Side-chain substitutions in a minibinder against a Flavobacteriales HMA domain-containing protein

The starting design is a 77-residue minibinder that rests two helices against its target, an HMA domain-containing protein from Flavobacteriales. All structures and outcomes here are computed, with binding effects predicted from modelled interfaces and not measured.

Target sequence: MKNLLAFALVATLGISAQAQNKNAKHDLHVKGNCEQCKERIEKAAYAVKGVKVATWDVDSHNLHIVLNETKNKVDAVENAVVAAGHDTNDKRADDKVYDNLHSCCLYERDEEEGEHVTETSPKKEEDHTNHQH

Starting binder sequence: PNLSPEQIIEALFQMGYDLMDEIFDAADAADAAEAARSDLSPEAKRARRIEERYGRKKAAQERMYREIEEVRRLLNQ

Backbone model:
């Protein structure tokens, strides 16, 4: 019954094919710190075809999206905001793009991979800026 | 036969979002036709399109939310 394996593989792939939603709602965590960030994030998101709502909240860092998924996937929106210099939970903006943001938009970033809270010596730590690393 | 206020509001959102698709598709087609006749560089055309999409979509979303919130307020009287 060699053909049963082929049917099982096809059936599995077919099951994952879902009807696309013309009004899909998504929420992404997008780093940023001010109203200028809000405009940049929302402009990047709205440039993606199919986006009908893109509202970023400065306090929660939540980007709420309504997207026609027959035109784009939410990953395209995430890629657009990351390309504009704003990290998400899953993706990190290019350092050069981030460094060229206006100074008021230099939000605090997570450390890259291998973040480890290892404090060894007393340091130059002030209670201030997001330029710590 | 009776829709709750929440069901009415959700239906209005769905209608508004569907209308936005039609409006934005028509606007994109008009922008493409105008760009084909324009002397602008490819970079300038792209920048203009980004700005016009942002302005149009932001305004439409804000208007829809404002109008639906007014309906919600009236339903709660």
């Amino acid at each position: 019954m060699k053909n049963l394996l082929a049917f099982a593989l096809v059936a599995t792939l077919g099951i994952s094919a879902q009807a696309q939603n013309k009004n899909a709602k998504h929420d992404l965590h997008v780093k940023g710190n001010c109203e200028q960030c809000k405009e940049r994030i929302e402009k990047a998101a709205y440039a993606v075809k199919g986006v009908k709502v893109a509202t970023w909240d400065v306090d929660s860092h939540n980007l709420h999206i309504v997207l026609n998924e027959t035109k784009n996937k939410v990953d395209a929106v995430e890629n657009a905001v990351v390309a504009a210099g704003h990290d998400t939970n899953d993706k990190r903006a290019d350092d050069k793009v981030y460094d060229n943001l206006h100074s008021c938009c230099l939000y605090e970033r997570d450390e890259e991979e291998g973040e480890h809270v290892t404090e060894t010596s007393p340091k130059k730590e002030e209670d201030h800026t997001n330029h710590q690393h | 036969p009776n829709l709750s206020p929440e069901q009415i509001i959700e239906a209005l959102f769905q209608m508004g979002y569907d209308l936005m698709d039609e409006i934005f598709d028509a606007a994109d087609a008009a922008d493409a036709a105008e760009a084909a006749r324009s002397d602008l560089s490819p970079e300038a055309k792209r920048a203009r399109r980004i700005e016009e999409r942002y302005g149009r979509k932001k305004a439409a979303q804000e208007r829809m939310y404002r109008e639906i919130e007014e309906v919600r307020r009236l339903l709660n009287q």

The binder's first helix lies over the target's strand residues Lys52, Val53 and Val66 and reaches its loop residues Asn23, Asn68 and Lys71. The second helix meets a target helix running from Glu39 to Ala47, along with the loop that follows. Each step alters the binder and is compared with the parent sequence, the best design up to that point.

The first step changes arginine 53 to tyrosine and lysine 57 to arginine in the second helix. Arg53 hydrogen-bonds to the backbone of target Ala47, while Lys57 lies against target Tyr46 and bonds to the backbone of Tyr46, Val48 and Val51. The pair is predicted to be damaging. Tyr53 makes no lasting contact, and Arg57 stays against Tyr46 but retains only the Val51 bond. Lost backbone bonding is a plausible cause, though neither substitution can be singled out.

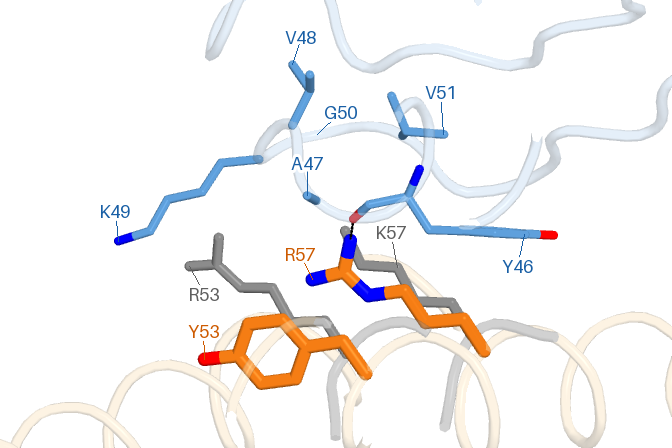
Lysine 57 to arginine and arginine 53 to tyrosine near target Tyr46 to Val51, with old side chains gray, new ones orange and target residues blue. Here and below, any dashes link polar atoms that lie close in one sampled model; only those that persist from model to model count as bonds in the text.

Next, aspartate 18 to leucine is combined with tyrosine 54 to glutamine. Asp18, in the first helix, hydrogen-bonds to target Asn23, and Tyr54, in the second, nestles among target Glu39, Glu42, Lys43 and Tyr46. The variant comes out far behind in the prediction, with no reliable placement on the target. Leucine cannot form the hydrogen bond and glutamine lacks the ring's broad surface, so either may be responsible.

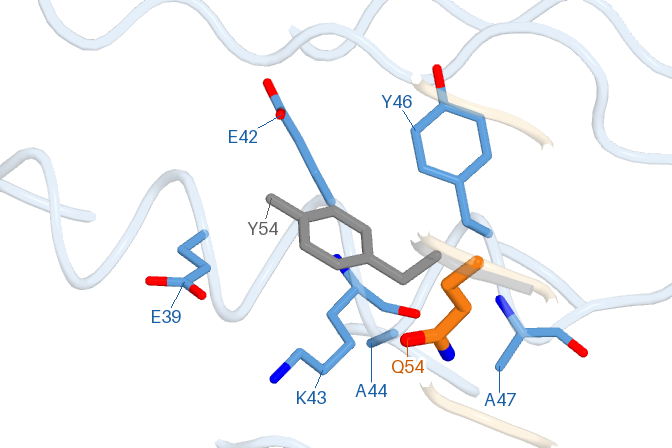
Tyrosine 54 to glutamine, laid onto the parent's pose, near target Glu39, Glu42, Lys43 and Tyr46.

The third step pairs glutamate 10 to aspartate with tyrosine 54 to aspartate. Glu10, in the first helix, only grazes target Lys25, whereas Tyr54 leans on the target helix. This is expected to reduce affinity greatly, and the binding mode becomes uncertain. Asp54 would put a negative charge near target Glu39 and Glu42, a likely penalty that this step does not isolate.

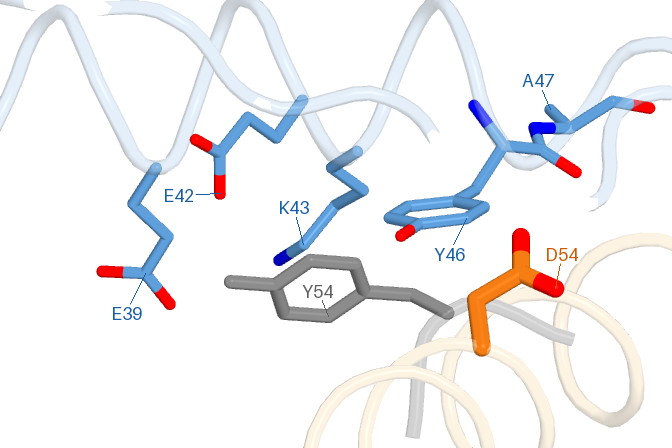
Tyrosine 54 to aspartate, laid onto the parent's pose, near target Glu39, Glu42, Lys43 and Tyr46.

Aspartate 25 to serine alters a first-helix residue that forms a salt bridge with target Lys71. The substitution is predicted to be severely damaging. Serine still hydrogen-bonds to Lys71, but binder Phe24 loses contact with target Lys52. A neutral hydroxyl appears to be a poor replacement for the charge pair.

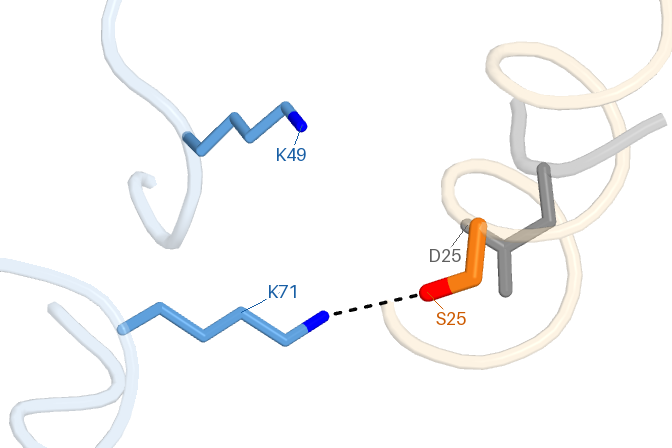
Aspartate 25 to serine, with target Lys49 and Lys71.

One turn earlier, the fifth step changes aspartate 21 to arginine. Asp21 sits against target Lys52 and Asn68, forming a salt bridge with the former and a hydrogen bond with the latter. Affinity is expected to fall sharply. The binder shifts, Arg21 merely touches Lys52, and binder Gln14 and Tyr17 lose hold of target Asn23. Reversing the charge beside the target's lysines probably displaces the helix.

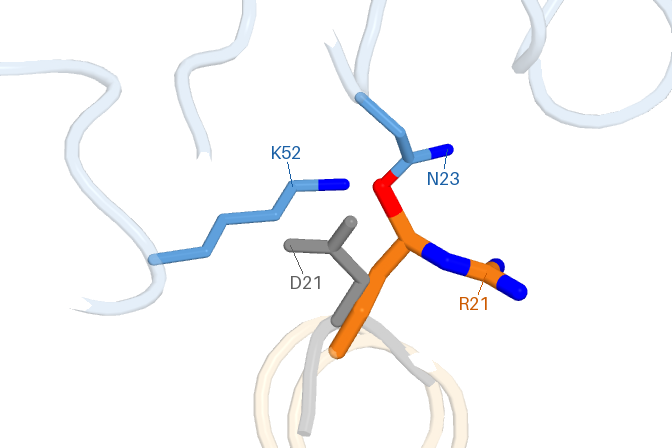
Aspartate 21 to arginine near target Asn23 and Lys52, with the old binder laid onto the new pose.

Aspartate 21 to glutamate lengthens the same partner of target Lys52 and Asn68 while preserving its charge. It comes out behind in the prediction. Glu21 keeps those interactions and adds a salt bridge to target Lys71, but the binder moves, and its Arg53 and Lys57 lose backbone bonds to target Ala47 and Val48, respectively. The extra length seems to gain local contacts at the expense of the other helix.

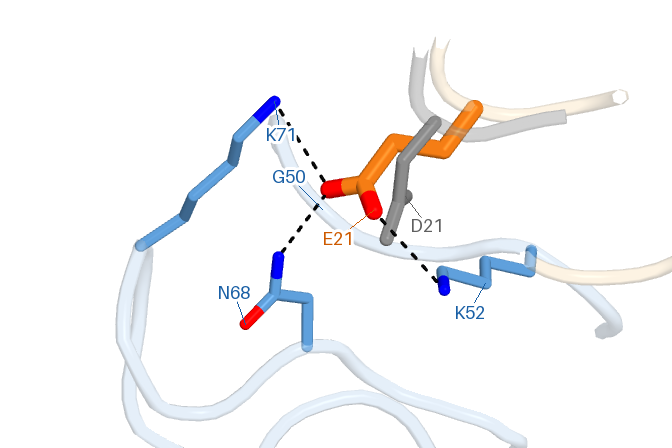
Aspartate 21 to glutamate near target Lys52, Asn68 and Lys71, with the old binder laid onto the new pose.

The seventh step, glutamate 62 to glutamine, removes a charge from a second-helix position that has no persistent contact with the target. It is predicted to be advantageous and enters the parent sequence. Gln62 also stays clear of the target, so the contacts do not explain the gain.

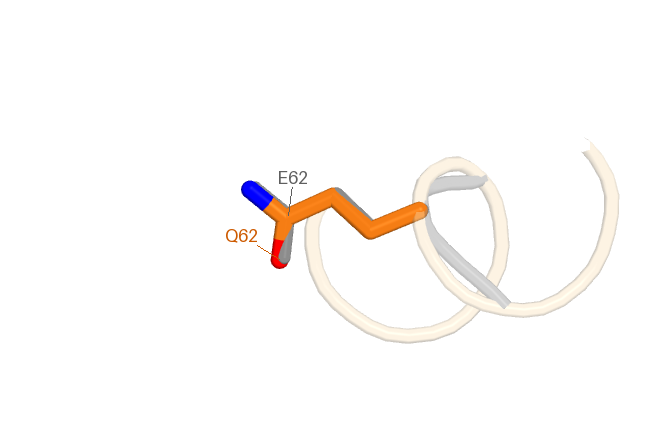
Glutamate 62 to glutamine, with the old binder laid onto the new pose and no target residue close enough to draw.

Glycine 16 to asparagine is then tried with glutamine 61 to methionine. Gly16, in the first helix, does not engage the target, and Gln61, in the second, rests on target Val53. The pair is expected to enhance affinity, and both are carried forward. Asn16 makes no lasting contact, while Met61 remains on Val53. Methionine may suit that nonpolar partner better, and replacing glycine may steady the helix, but their contributions cannot be separated.

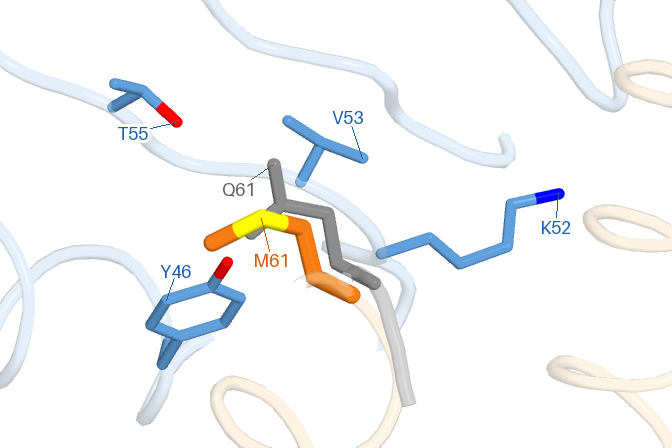
Glutamine 61 to methionine, with target Tyr46, Lys52, Val53 and Thr55.

The ninth step combines glutamine 14 to leucine with tyrosine 54 to tryptophan. Gln14, in the first helix, hydrogen-bonds to target Asn23, and Tyr54 lies among target Glu39, Glu42, Lys43 and Tyr46. The combination is predicted to be highly damaging and yields no dependable model of the complex. Leucine gives up a polar contact, and tryptophan may be too bulky for the site; either could account for the loss.

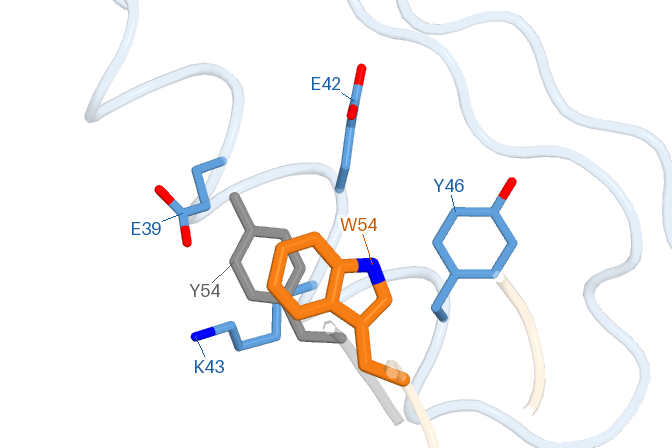
Tyrosine 54 to tryptophan, with target Glu39, Glu42, Lys43 and Tyr46.

Lysine 57 to alanine removes the amino group that bonds to the backbone of target Tyr46, Val48 and Val51. This is expected to reduce affinity. Ala57 still touches Tyr46 but makes none of those bonds, and binder Arg53 moves from target Ala47 to the Tyr46 backbone. Together with the earlier arginine variant, this suggests that lysine's reach and compact charged tip suit the carbonyls at the end of the target helix.

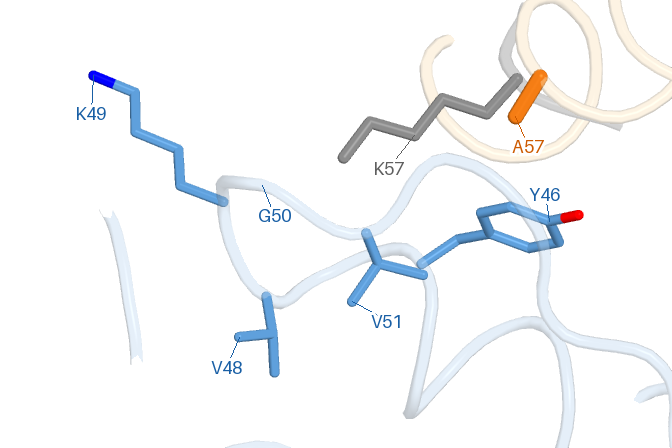
Lysine 57 to alanine, with target Tyr46 and Val48 to Val51.

In the eleventh step, arginine 53 to lysine accompanies lysine 58 to glycine. Arg53 contacts target Ala47 and its backbone, and Lys58 forms a salt bridge with target Glu42. The variant comes out well behind in the prediction, and its position on the target is unresolved. Glycine removes the charge pair and may loosen the second helix, while lysine may not reproduce arginine's bonding geometry.

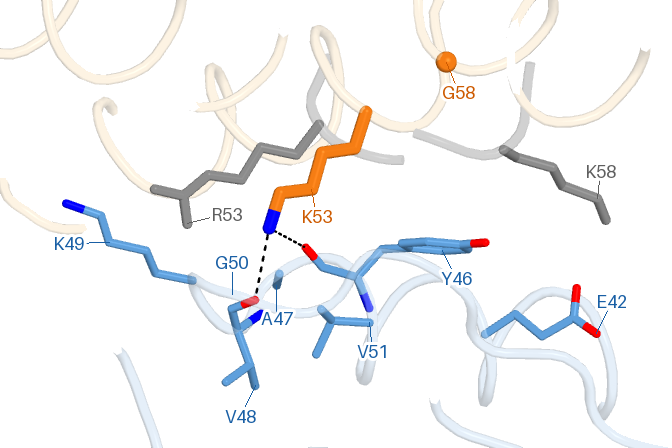
Arginine 53 to lysine and lysine 58 to glycine, with target Glu42 and Tyr46 to Val51.

Glutamate 67 to methionine affects a second-helix residue with no regular partner on the target. It is predicted to be tolerated, without clear benefit, and is not retained. Met67 likewise finds no partner, which probably explains the indifference, although binder Asp21 packs less closely against target Asn68.

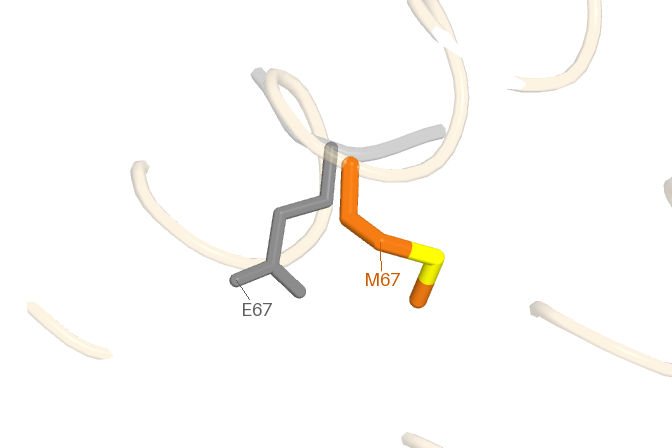
Glutamate 67 to methionine, with no target residue close enough to draw.

The thirteenth step joins tyrosine 17 to glutamate with arginine 53 to alanine. Tyr17, in the first helix, spans target Asn23, Lys52, Val53 and Val66, while Arg53 holds target Ala47. A large reduction in affinity is expected, and no trustworthy binding mode emerges. Glutamate is a poor chemical match for the valines and alanine cannot supply arginine's hydrogen bond, so both helices may lose their grip.

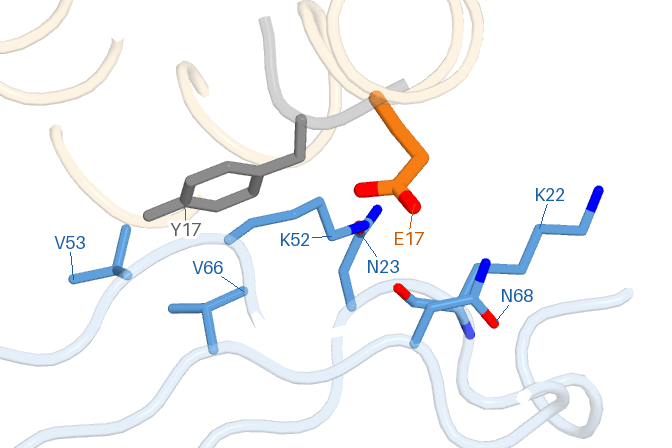
Tyrosine 17 to glutamate, laid onto the parent's pose, near target Asn23, Lys52, Val53 and Val66.

Glutamate 10 to aspartate now returns alone, shortening the residue that brushes target Lys25. It comes out about level in the prediction, and the parent sequence stands. Asp10 has no sustained contact, so that light touch seems dispensable. Although the parent has since changed, this points to Asp54 as the main liability in the third step.

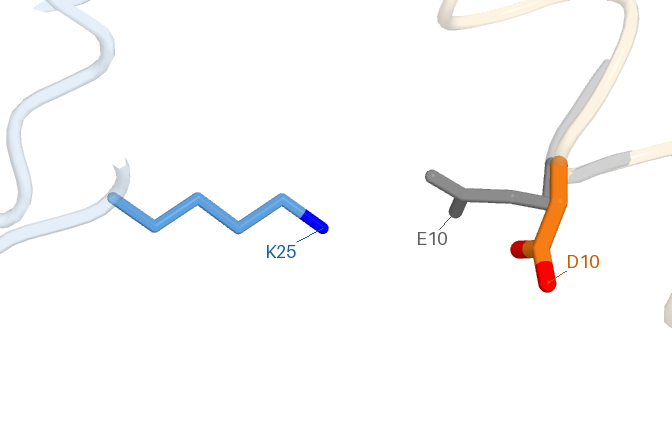
Glutamate 10 to aspartate, with target Lys25.

Methionine 64 to phenylalanine changes a second-helix residue in marginal contact with target Val53. It is predicted to be very damaging, and the binder can no longer be placed with confidence. So slight a contact does not explain this, though a rigid ring may crowd a space that flexible methionine can occupy.

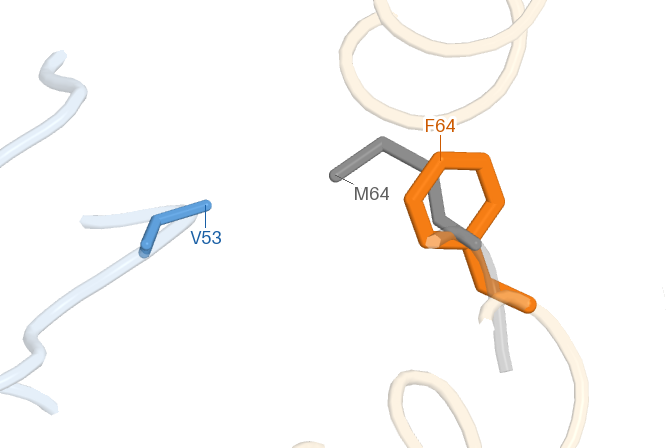
Methionine 64 to phenylalanine, with target Val53.

Glutamate 51 to tryptophan replaces a second-helix residue that lies along target Lys43 and forms a salt bridge with it. The substitution is predicted to be tolerated, with little change, and is not adopted. Trp51 still lies against Lys43, so contact between the ring and the lysine's hydrocarbon chain may offset the lost charge pair.

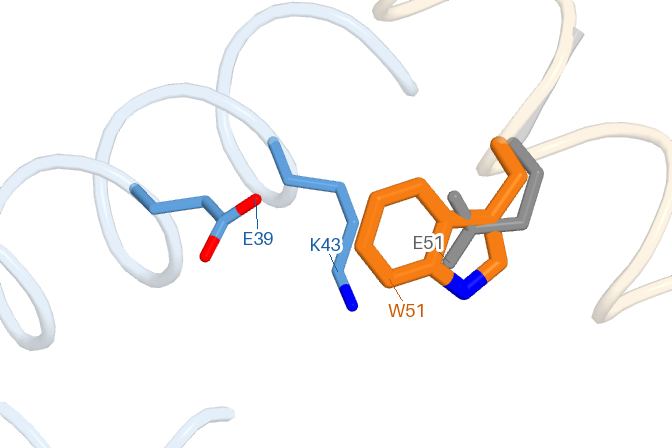
Glutamate 51 to tryptophan, with target Glu39 and Lys43.

The seventeenth step, alanine 59 to proline, alters a second-helix position that makes no stable contact with the target. It comes out ahead in the prediction and is kept. Pro59 does not engage the target either, but neighboring binder Lys58 gains contact with target Tyr46. Proline usually disrupts helices, and here a local bend may reposition that lysine.

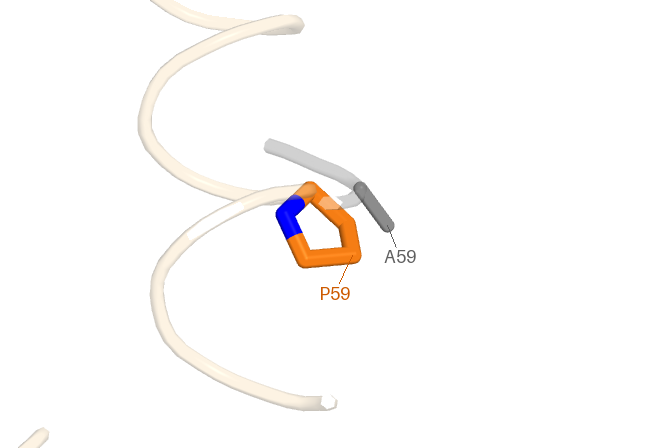
Alanine 59 to proline, with no target residue close enough to draw.

This variant is the best design overall, carrying Asn16, Pro59, Met61 and Gln62. It comes out far ahead of the starting design in the prediction, and its interface is modelled with confidence.

Final binder sequence: PNLSPEQIIEALFQMNYDLMDEIFDAADAADAAEAARSDLSPEAKRARRIEERYGRKKPAMQRMYREIEEVRRLLNQ

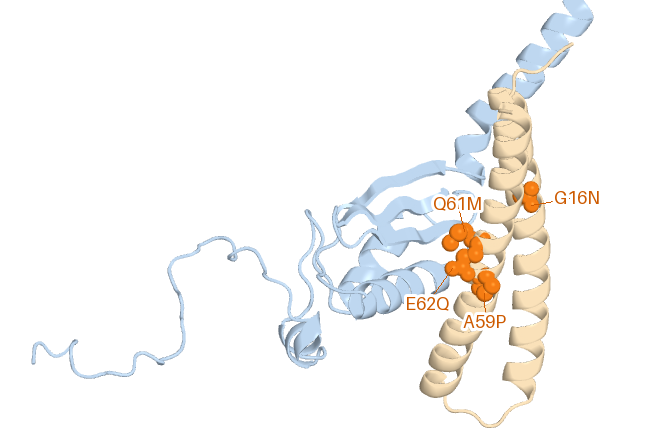
The final complex, with the target pale blue, the binder pale orange and side chains that differ from the start as orange spheres.

On the binder's first helix, the predictions favor acidic residues facing the target's lysines: a short aspartate at 21 for Lys52 and Asn68, and another at 25 for Lys71. On the second, they favor lysine at 57 for the exposed target backbone and methionine at 64 near target Val53, while position 51 accepts glutamate or tryptophan. Binder Tyr17 and Tyr54 provide broad aromatic contact, and Gln14, Arg53 and Lys58 provide polar links. These appear worth preserving, although each was replaced only in combination.

The predictions disfavor reversing the charge or adding length at 21, neutralizing 25, shortening 57 and placing a ring at 64. The predicted gains come from leaving the polar network intact and adjusting its surroundings, at positions that, apart from Met61, make no steady contact with the target.